Scientist: The target is a MarR family transcriptional regulator from Pseudomonadota, and the binder is a nanobody.

Target sequence: MSTGFYKTMPEVDGRKRCVVGIRGQTEDPAYPVDIWFDSLKSVANVLSIENQQLLKIIAEYEPKTITELAALTGRAVSNVSRTLKTLKKYDLVTLIRSKNTLSARINHQEFVVVINNEK

Starting nanobody: QVQLQESGGGLVQAGGSLRLSCAASGYTFGIINMGWYRQAPGKEREFVAAINIDLEPFYADSVKGRFTISRDNAKNTVYLQMNSLKPEDTAVYYCAAVRLRGGNPSIYWGQGTQVTVSS

Co-folded model of the target and the binder:
């Protein structure tokens, strides 16, 4: 069996964890990587505390429009729109068009960043 | 705990006006946004308007130009001036407040005040 064979990470309280890998620093991980980043710095920028707050609001309150999401976060609509594009690029959210409105759904609730040293 | 108390609801003829108030009490430290949602019978609760601590307003498209939100930060009170009311504005209006605690957002809800717009 290849060194890349893994079991799916166990769920905690019925929630699946998103496994985040970093190219060049995540080698032969114990669990399959769901999302790859180019650097730990990019992980920190994309999964910043501000962006995690945005993700929590989306998950808990399911805002139906970007205006509502901006209102809930207190952030400008343009800032929220730009952030959502970044999160979509990393598969952290899915954008849903309904009628003439755009909303977001989170794809993951918990994250595990894997950094392991190879020989 | 945050408690929210709405007032100002009632019955009004189409084209008329009402002014809603919502006062926040209890532990109000960390409230960053206050606003209004509404729920008509048989429909989901929907966003109406919100205003952040910097007095930047947010409006649902359906109420832009007719409703004006304002906020008195010293009193932790938000007001919703509703003009040019239509029968489709009939709903229970709920005050909402977003509070940050350690960077974690929570939404608090009032008990609701009935607004009925007759034709």
């Amino acid at each position: 069996m290849s060194t890349g064979f893994y079991k799916t990470m166990p769920e905690v309280d019925g929630r699946k964890r998103c496994v985040v890998g970093i190219r060049g620093q995540t080698e032969d991980p114990a669990y399959p990587v769901d999302i790859w980043f180019d650097s730990l710095k990019s992980v920190a920028n994309v999964l910043s505390i501000e962006n995690q707050q945005l993700l929590k609001i989306i998950a808990e309150y399911e805002p139906k429009t970007i205006t509502e999401l901006a209102a809930l976060t207190g952030r400008a609509v343009s800032n929220v729109s730009r952030t959502l594009k970044t999160l979509k690029k990393y598969d952290l959210v899915t954008l849903i068009r309904s009628k003439n409105t755009l909303s977001a759904r989170i794809n993951h609730q918990e994250f595990v960043v894997v950094i392991n040293n190879e020989k | 705990q945050v408690q929210l108390q709405e007032s100002g609801g009632g019955l009004v003829q189409a084209g008329g006006s009402l002014r809603l108030s919502c006062a926040a009490s209890g532990y109000t430290f960390g409230i960053i946004n206050m606003g209004w949602y509404r729920q008509a019978p048989g429909k989901e609760r929907e966003f109406v308007a919100a205003i952040n601590i910097d007095l930047e307003p947010f409006y649902a498209d359906s109420v832009k130009g007719r409703f004006t939100i304002s906020r008195d930060n010293a009193k932790n009170t938000v007001y919703l001036q509703m003009n040019s009311l239509k029968p489709e504005d009939t709903a229970v209006y709920y005050c909402a407040a977003v509070r940050l605690r350690g960077g974690n957002p929570s939404i608090y809800w009032g008990q609701g005040t009935q607004v009925t717009v007759s034709s």

How does this design sit on the target?

Colleague: All structures and binding effects here are computed, with no experimental measurement behind them. Numbering is sequential along each chain and follows no antibody scheme.

The nanobody covers a mostly helical surface. In its framework, Y37 hydrogen-bonds to target E68, E44 forms a salt bridge with target K64, and F47 rests against target E68 and A71. N33 in CDR1 hydrogen-bonds to the backbone of target A71, and F58 in CDR2 lies over target A70 and A71. In CDR3, V98 meets target L72, P105 meets target I57, and I107 lies against target Y61 and L72. Hydrogen bonds also join the G103 backbone to target Q53, N104 to target K56, and the I107 backbone to target Y61.

Scientist: What happens with F to W at position 58 and Y to P at position 59, in the nanobody's CDR2?

Colleague: Predicted affinity is far lower, so the start remains the working design. F58 covered target A70 and A71, and Y59 grazed target T67. The mutant cannot be placed reliably, so there are no new contacts to explain the loss, and neither mutation can be blamed alone.

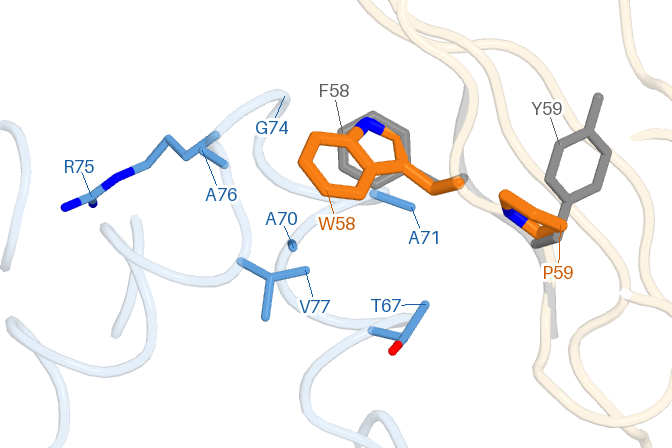
F to W at position 58 and Y to P at position 59, with old side chains gray, new ones orange, and target residues including T67, A70 and A71 blue. Dashes in these pictures mark polar contacts in a single prediction; the text counts only contacts that most of the models share.

Scientist: And G to V at position 103, in CDR3?

Colleague: That is predicted to be beneficial, and V103 enters the working design. Glycine offered a backbone hydrogen bond to target Q53, whereas valine sets a branched side chain against target I49, Q52 and Q53. Binder G102 now supplies a backbone bond to Q53, and binder P105 gains contact with target K56 and Y61. The loop probably benefits from burying more surface while keeping a polar anchor.

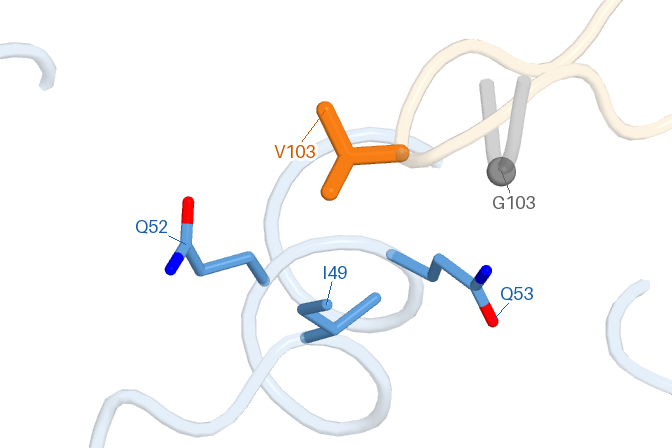
G to V at position 103, with target I49, Q52 and Q53.

Scientist: What about E to L at position 56 together with F to Y at position 58?

Colleague: The pair is favored by the calculation, and both are carried forward. E56 had no stable partner, while leucine rests on target A76, a natural nonpolar match. Tyrosine keeps the contacts that phenylalanine had by now with target A70, A71, G74 and R75, and adds hydrogen bonds to the backbone of G74 and R75, presumably through its hydroxyl. This mutant cannot divide the credit between the two mutations.

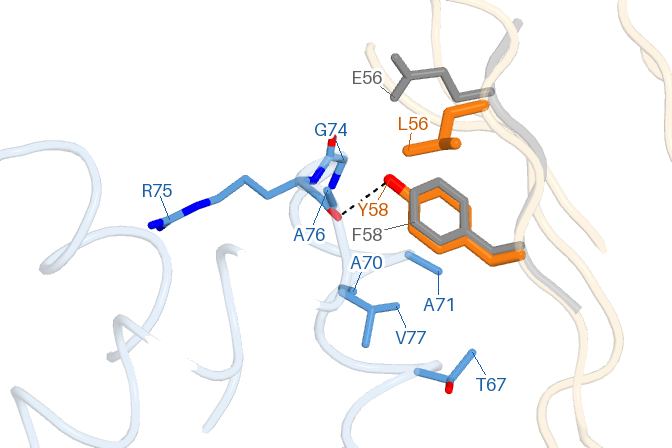
E to L at position 56 and F to Y at position 58, with target A70, A71, G74, R75 and A76.

Scientist: How does L to M at position 56 compare?

Colleague: It is predicted to be neutral, so leucine stays. Methionine meets the same target A76, and binder Y58 picks up target V77 without evident benefit. Either nonpolar side chain seems able to cover this small patch.

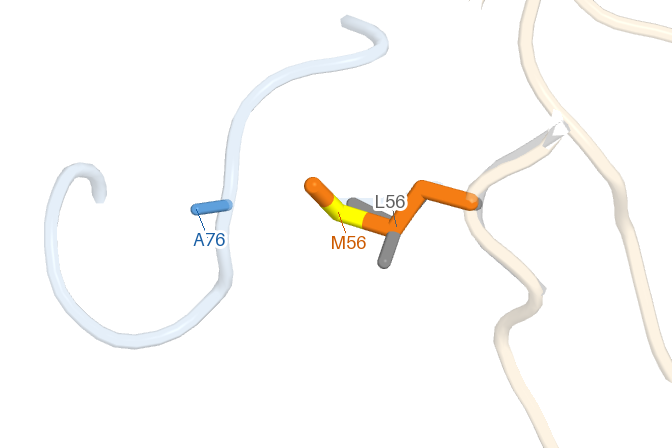
L to M at position 56, beside target A76.

Scientist: In CDR1, what does I to L at position 32 do?

Colleague: Predicted affinity is about the same, and isoleucine is kept. It only brushes target L72 and T73, and leucine only brushes T73. Binder Y58 again gains target V77, but position 32 itself seems too peripheral for its branching to matter.

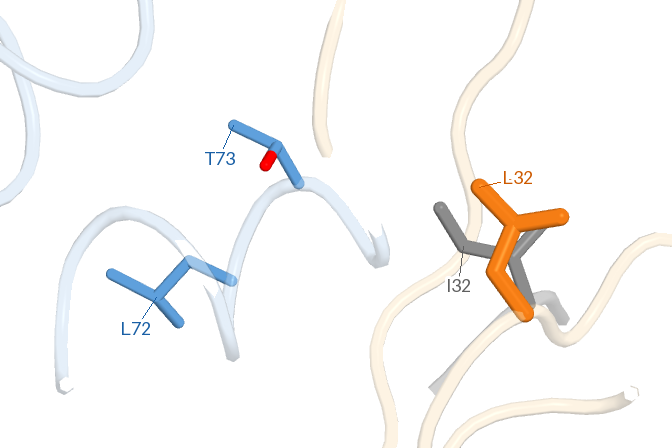
I to L at position 32, near target L72 and T73.

Scientist: And I to M at position 32?

Colleague: This too is neutral in the calculation, leaving the working design unchanged. Methionine gives up even isoleucine's faint contacts. Binder N33 loses its hydrogen bonds to the backbone of target A71 and L72, while binder L100 gains contact with target T73. The contacts alone do not show why that exchange costs nothing.

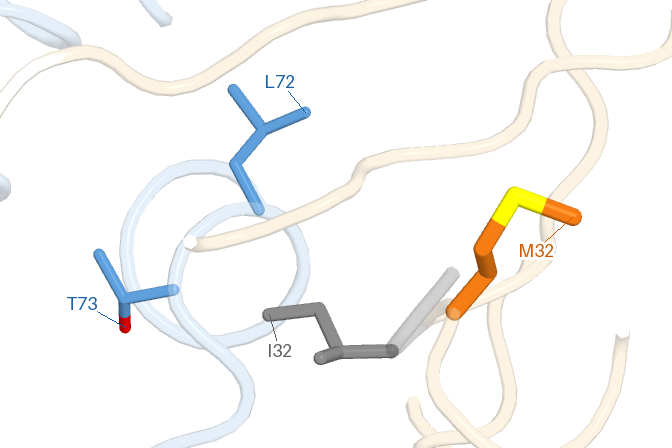
I to M at position 32, with target L72 and T73.

Scientist: What comes of S to Y at position 106, in CDR3?

Colleague: Predicted affinity hardly moves, and serine remains. Both residues merely skim target Y61, so the larger ring apparently finds no extra surface to bury.

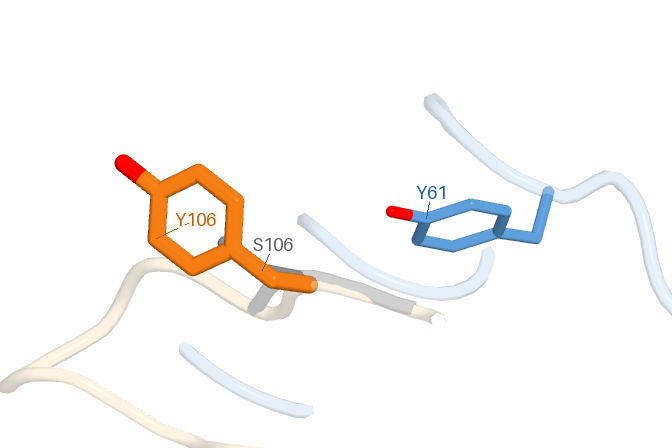
S to Y at position 106, near target Y61.

Scientist: Suppose N to Y at position 33 is combined with S to W at position 106?

Colleague: That mutant is strongly disfavored by the calculation and is set aside. N33 hydrogen-bonded to the backbone of target A71 and L72, while tyrosine lies against those residues without the bonds. Tryptophan, like serine, scarcely reaches target Y61. The contacts point toward position 33, though a double mutant cannot establish that.

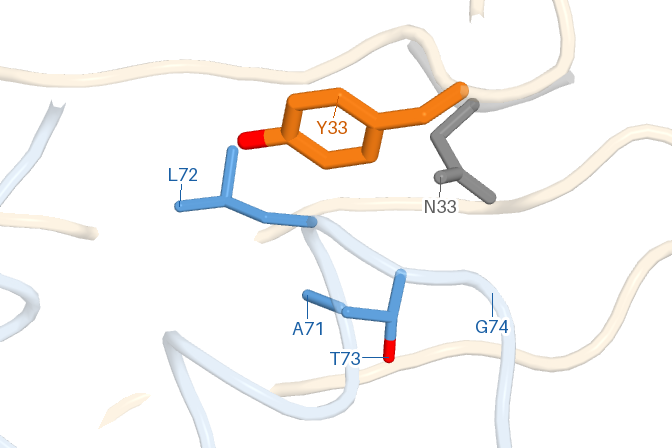
N to Y at position 33, with target A71, L72, T73 and G74.

Scientist: What about I to Y at position 107, in CDR3?

Colleague: Predicted affinity is lower, so isoleucine stays. I107 both rested on target Y61 and bonded to it through its own backbone. Tyrosine contacts target Y61 and L72 but loses that hydrogen bond. Binder P105 also parts from target Y61, and binder N33 loses its bond to the target L72 backbone. The larger ring may displace its neighbors.

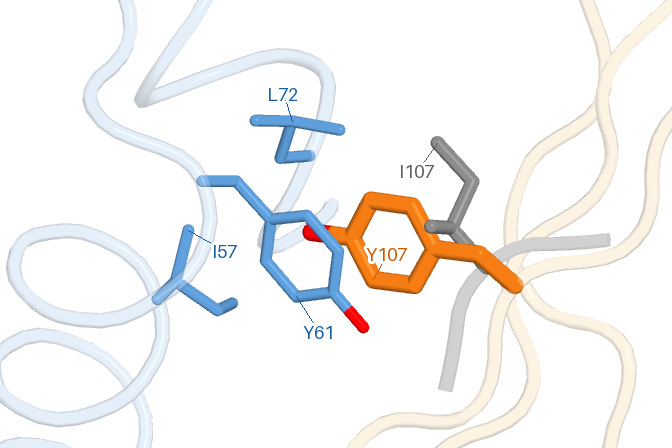
I to Y at position 107, with target I57, Y61 and L72.

Scientist: How does Y to L at position 58 fare?

Colleague: It is predicted to be strongly deleterious, and tyrosine is retained. Leucine still covers target A70 and A71, but neither touches nor bonds to G74 and R75. Binder L56 loses target A76, and binder N33 its bond to target L72. New contacts from binder F47, A50 and V98 do not compensate, which suggests that reaching the target's loop matters.

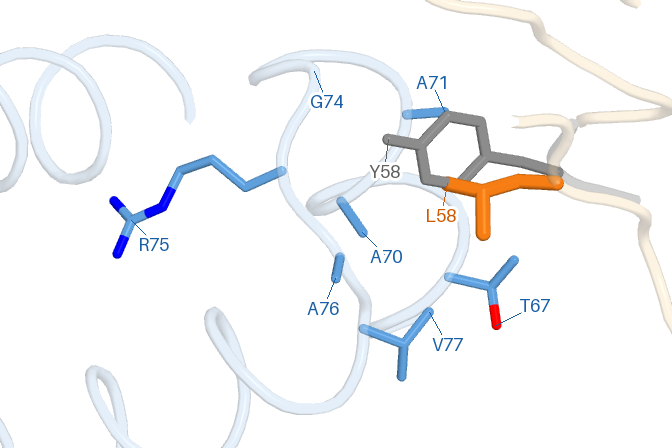
Y to L at position 58, with target A70, A71, G74 and R75.

Scientist: What does N to Y at position 33 do by itself?

Colleague: Predicted affinity is much lower, so this mutation alone suffices for a large penalty, and N33 stays. Ring contact with target A71 and L72 replaces the hydrogen bonds to their backbone. In CDR2, L56 loses target A76, and Y58 loses its contact and bond with target G74, though it gains V77. Since the mutant with M32 lost the N33 bonds without penalty, tyrosine's bulk may matter more than the missing bonds.

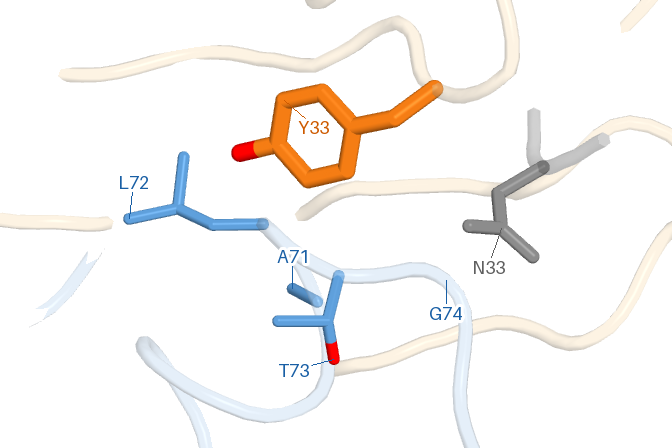
N to Y at position 33, beside target A71 through G74.

Scientist: And N to Y at position 33 with P to H at position 105?

Colleague: The calculation strongly disfavors the pair, and neither is kept. Y33 again trades backbone hydrogen bonds for ring contact. In CDR3, histidine retains proline's contacts with target I57 and Y61 but loses K56. Binder L56, Y58 and V103 also lose their packing against target A76, R75 and Q52, respectively. Y33 is so costly alone that histidine's share is unknown.

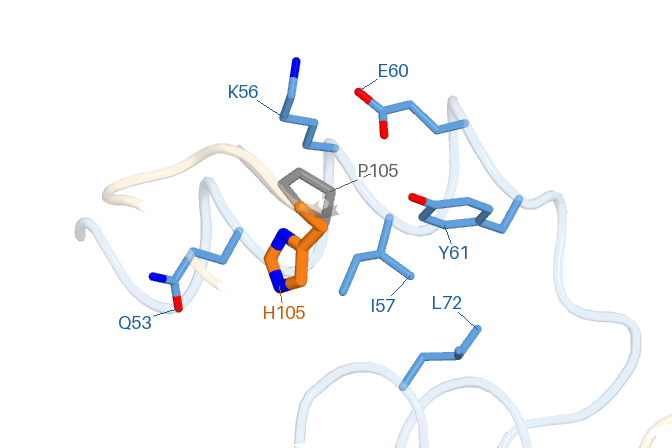
P to H at position 105, with target K56, I57, E60 and Y61.

Scientist: What follows from Y to I at position 58?

Colleague: Predicted affinity is lower, and the working design keeps tyrosine. Isoleucine holds target A70 and A71 but gives up the contacts and hydrogen bonds at G74 and R75. Binder A50 gains target A71, while binder N33 loses its bond to target L72. The penalty is smaller than leucine's, perhaps because binder L56 stays on target A76.

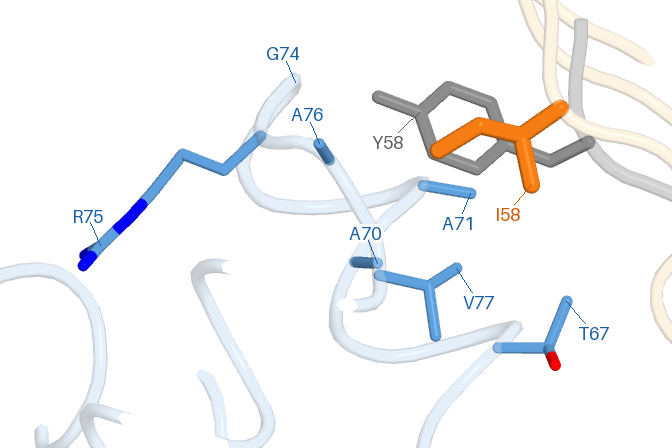
Y to I at position 58, with target A70, A71, G74 and R75.

Scientist: Back in CDR3, what about L to F at position 100?

Colleague: Predicted affinity is higher, and F100 joins the working design. Leucine only grazed target Q53, I57 and T73, whereas phenylalanine settles against them. Binder P105 also gains target E60. The broad, flat ring probably fills space that leucine left open.

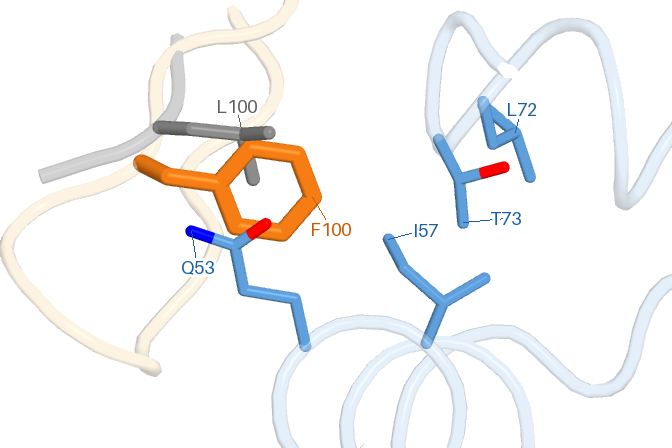
L to F at position 100, with target Q53, I57, L72 and T73.

Scientist: How does P to K at position 105 turn out?

Colleague: It is predicted to be highly deleterious, so proline stays. Proline lay against target K56, I57, E60 and Y61. Lysine keeps all but K56 and forms a salt bridge with E60, yet binder F100 loses target T73 and binder N33 its bond to target L72. Proline's rigid ring may hold CDR3 in shape, and a positive charge near target K56 may be unwelcome. A new salt bridge need not repay such costs.

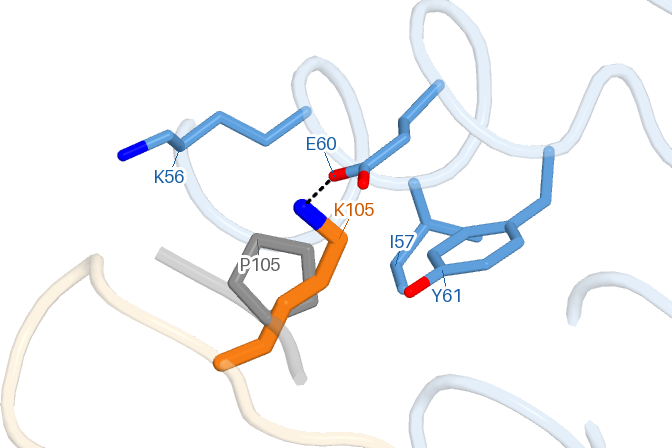
P to K at position 105, with target K56, I57, E60 and Y61.

Scientist: And G to Y at position 102, in the same loop?

Colleague: The predicted effect is neutral, and glycine remains. Both residues hydrogen-bond to target Q53 through their backbone, which needs no particular side chain, and the ring adds no contact.

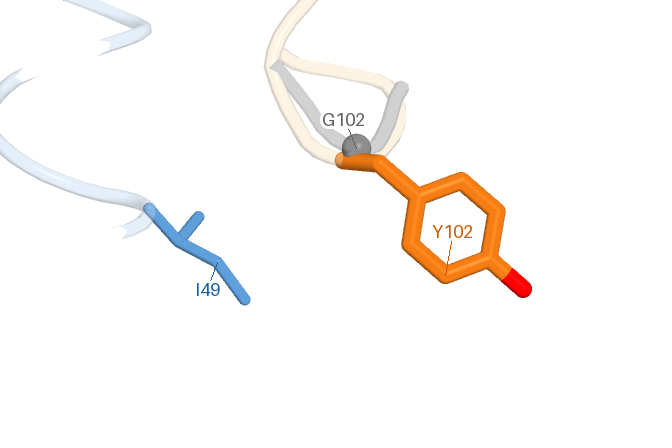
G to Y at position 102, with target I49.

Scientist: What does I to V at position 107 do?

Colleague: The calculation has no clear preference, so isoleucine is kept. Valine also rests on target Y61 and shows a backbone hydrogen bond to it, which isoleucine lacks in the current working design. That brings no evident gain, but a slightly smaller branched side chain seems to fit.

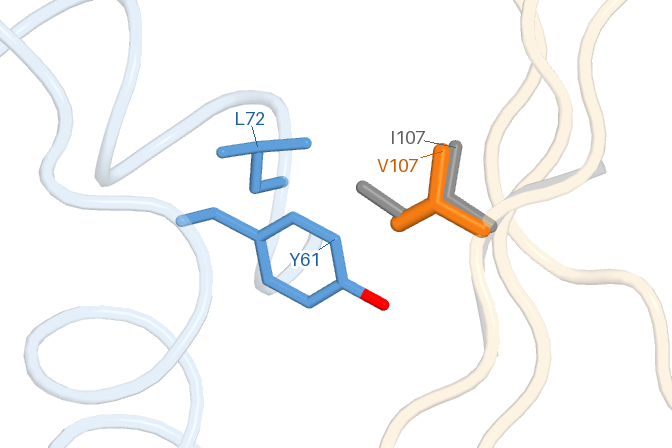
I to V at position 107, with target Y61 and L72.

Scientist: With F100 present, how does L to M at position 56 compare?

Colleague: Predicted affinity is again essentially unchanged, and leucine stays. Both side chains lie against target A76, consistent with their being interchangeable here.

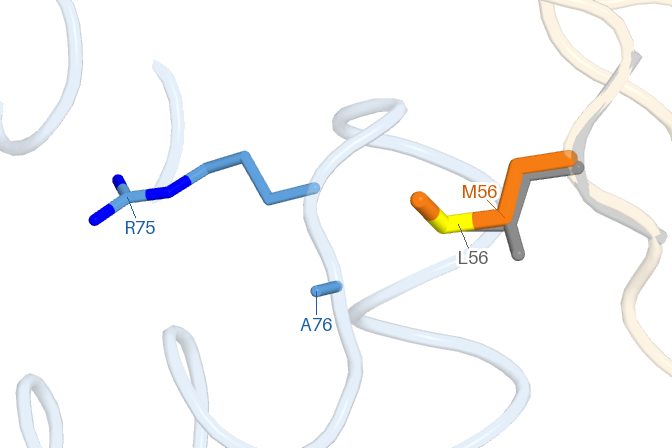
L to M at position 56, with target R75 and A76.

Scientist: Which design ranks highest overall?

Colleague: The one carrying L56, Y58, F100 and V103. Its predicted affinity is far higher than the start's, and its interface is modelled with confidence.

Its sequence is: QVQLQESGGGLVQAGGSLRLSCAASGYTFGIINMGWYRQAPGKEREFVAAINIDLLPYYADSVKGRFTISRDNAKNTVYLQMNSLKPEDTAVYYCAAVRFRGVNPSIYWGQGTQVTVSS

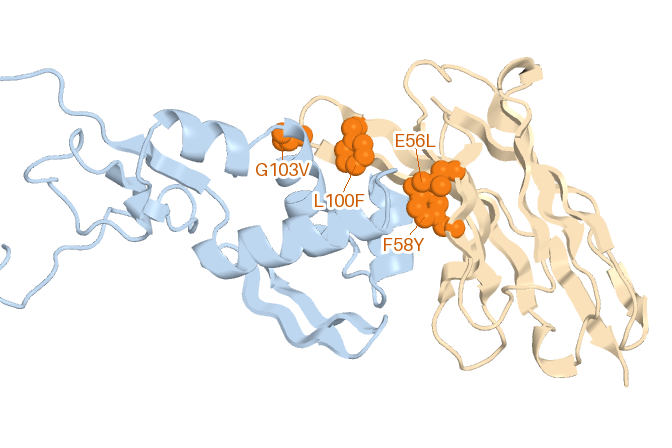
The whole final complex, with the target pale blue, the binder pale orange, and side chains that differ from the start as orange spheres.

Scientist: So what does this target want from a binder?

Colleague: Along the target surface from I49 to Y61, the predictions favor close, largely nonpolar contact from CDR3: an aromatic ring at 100, valine at 103, proline at 105, and isoleucine or valine at 107. From target A70 to A76, they favor binder Y58, which combines ring contact with hydrogen bonds to the target backbone, alongside leucine or methionine at 56 and a small, polar asparagine at 33. Binder N52 bonds to the target G74 backbone, and framework Y37, E44 and F47 engage target K64, E68 and A71, though no mutant tests these binder positions.

The substitutions at binder positions 32, 102 and 106 offer no predicted gain. The calculation disfavors tyrosine at 33 or 107, leucine or isoleucine at 58, lysine at 105, and tryptophan at 58 combined with proline at 59.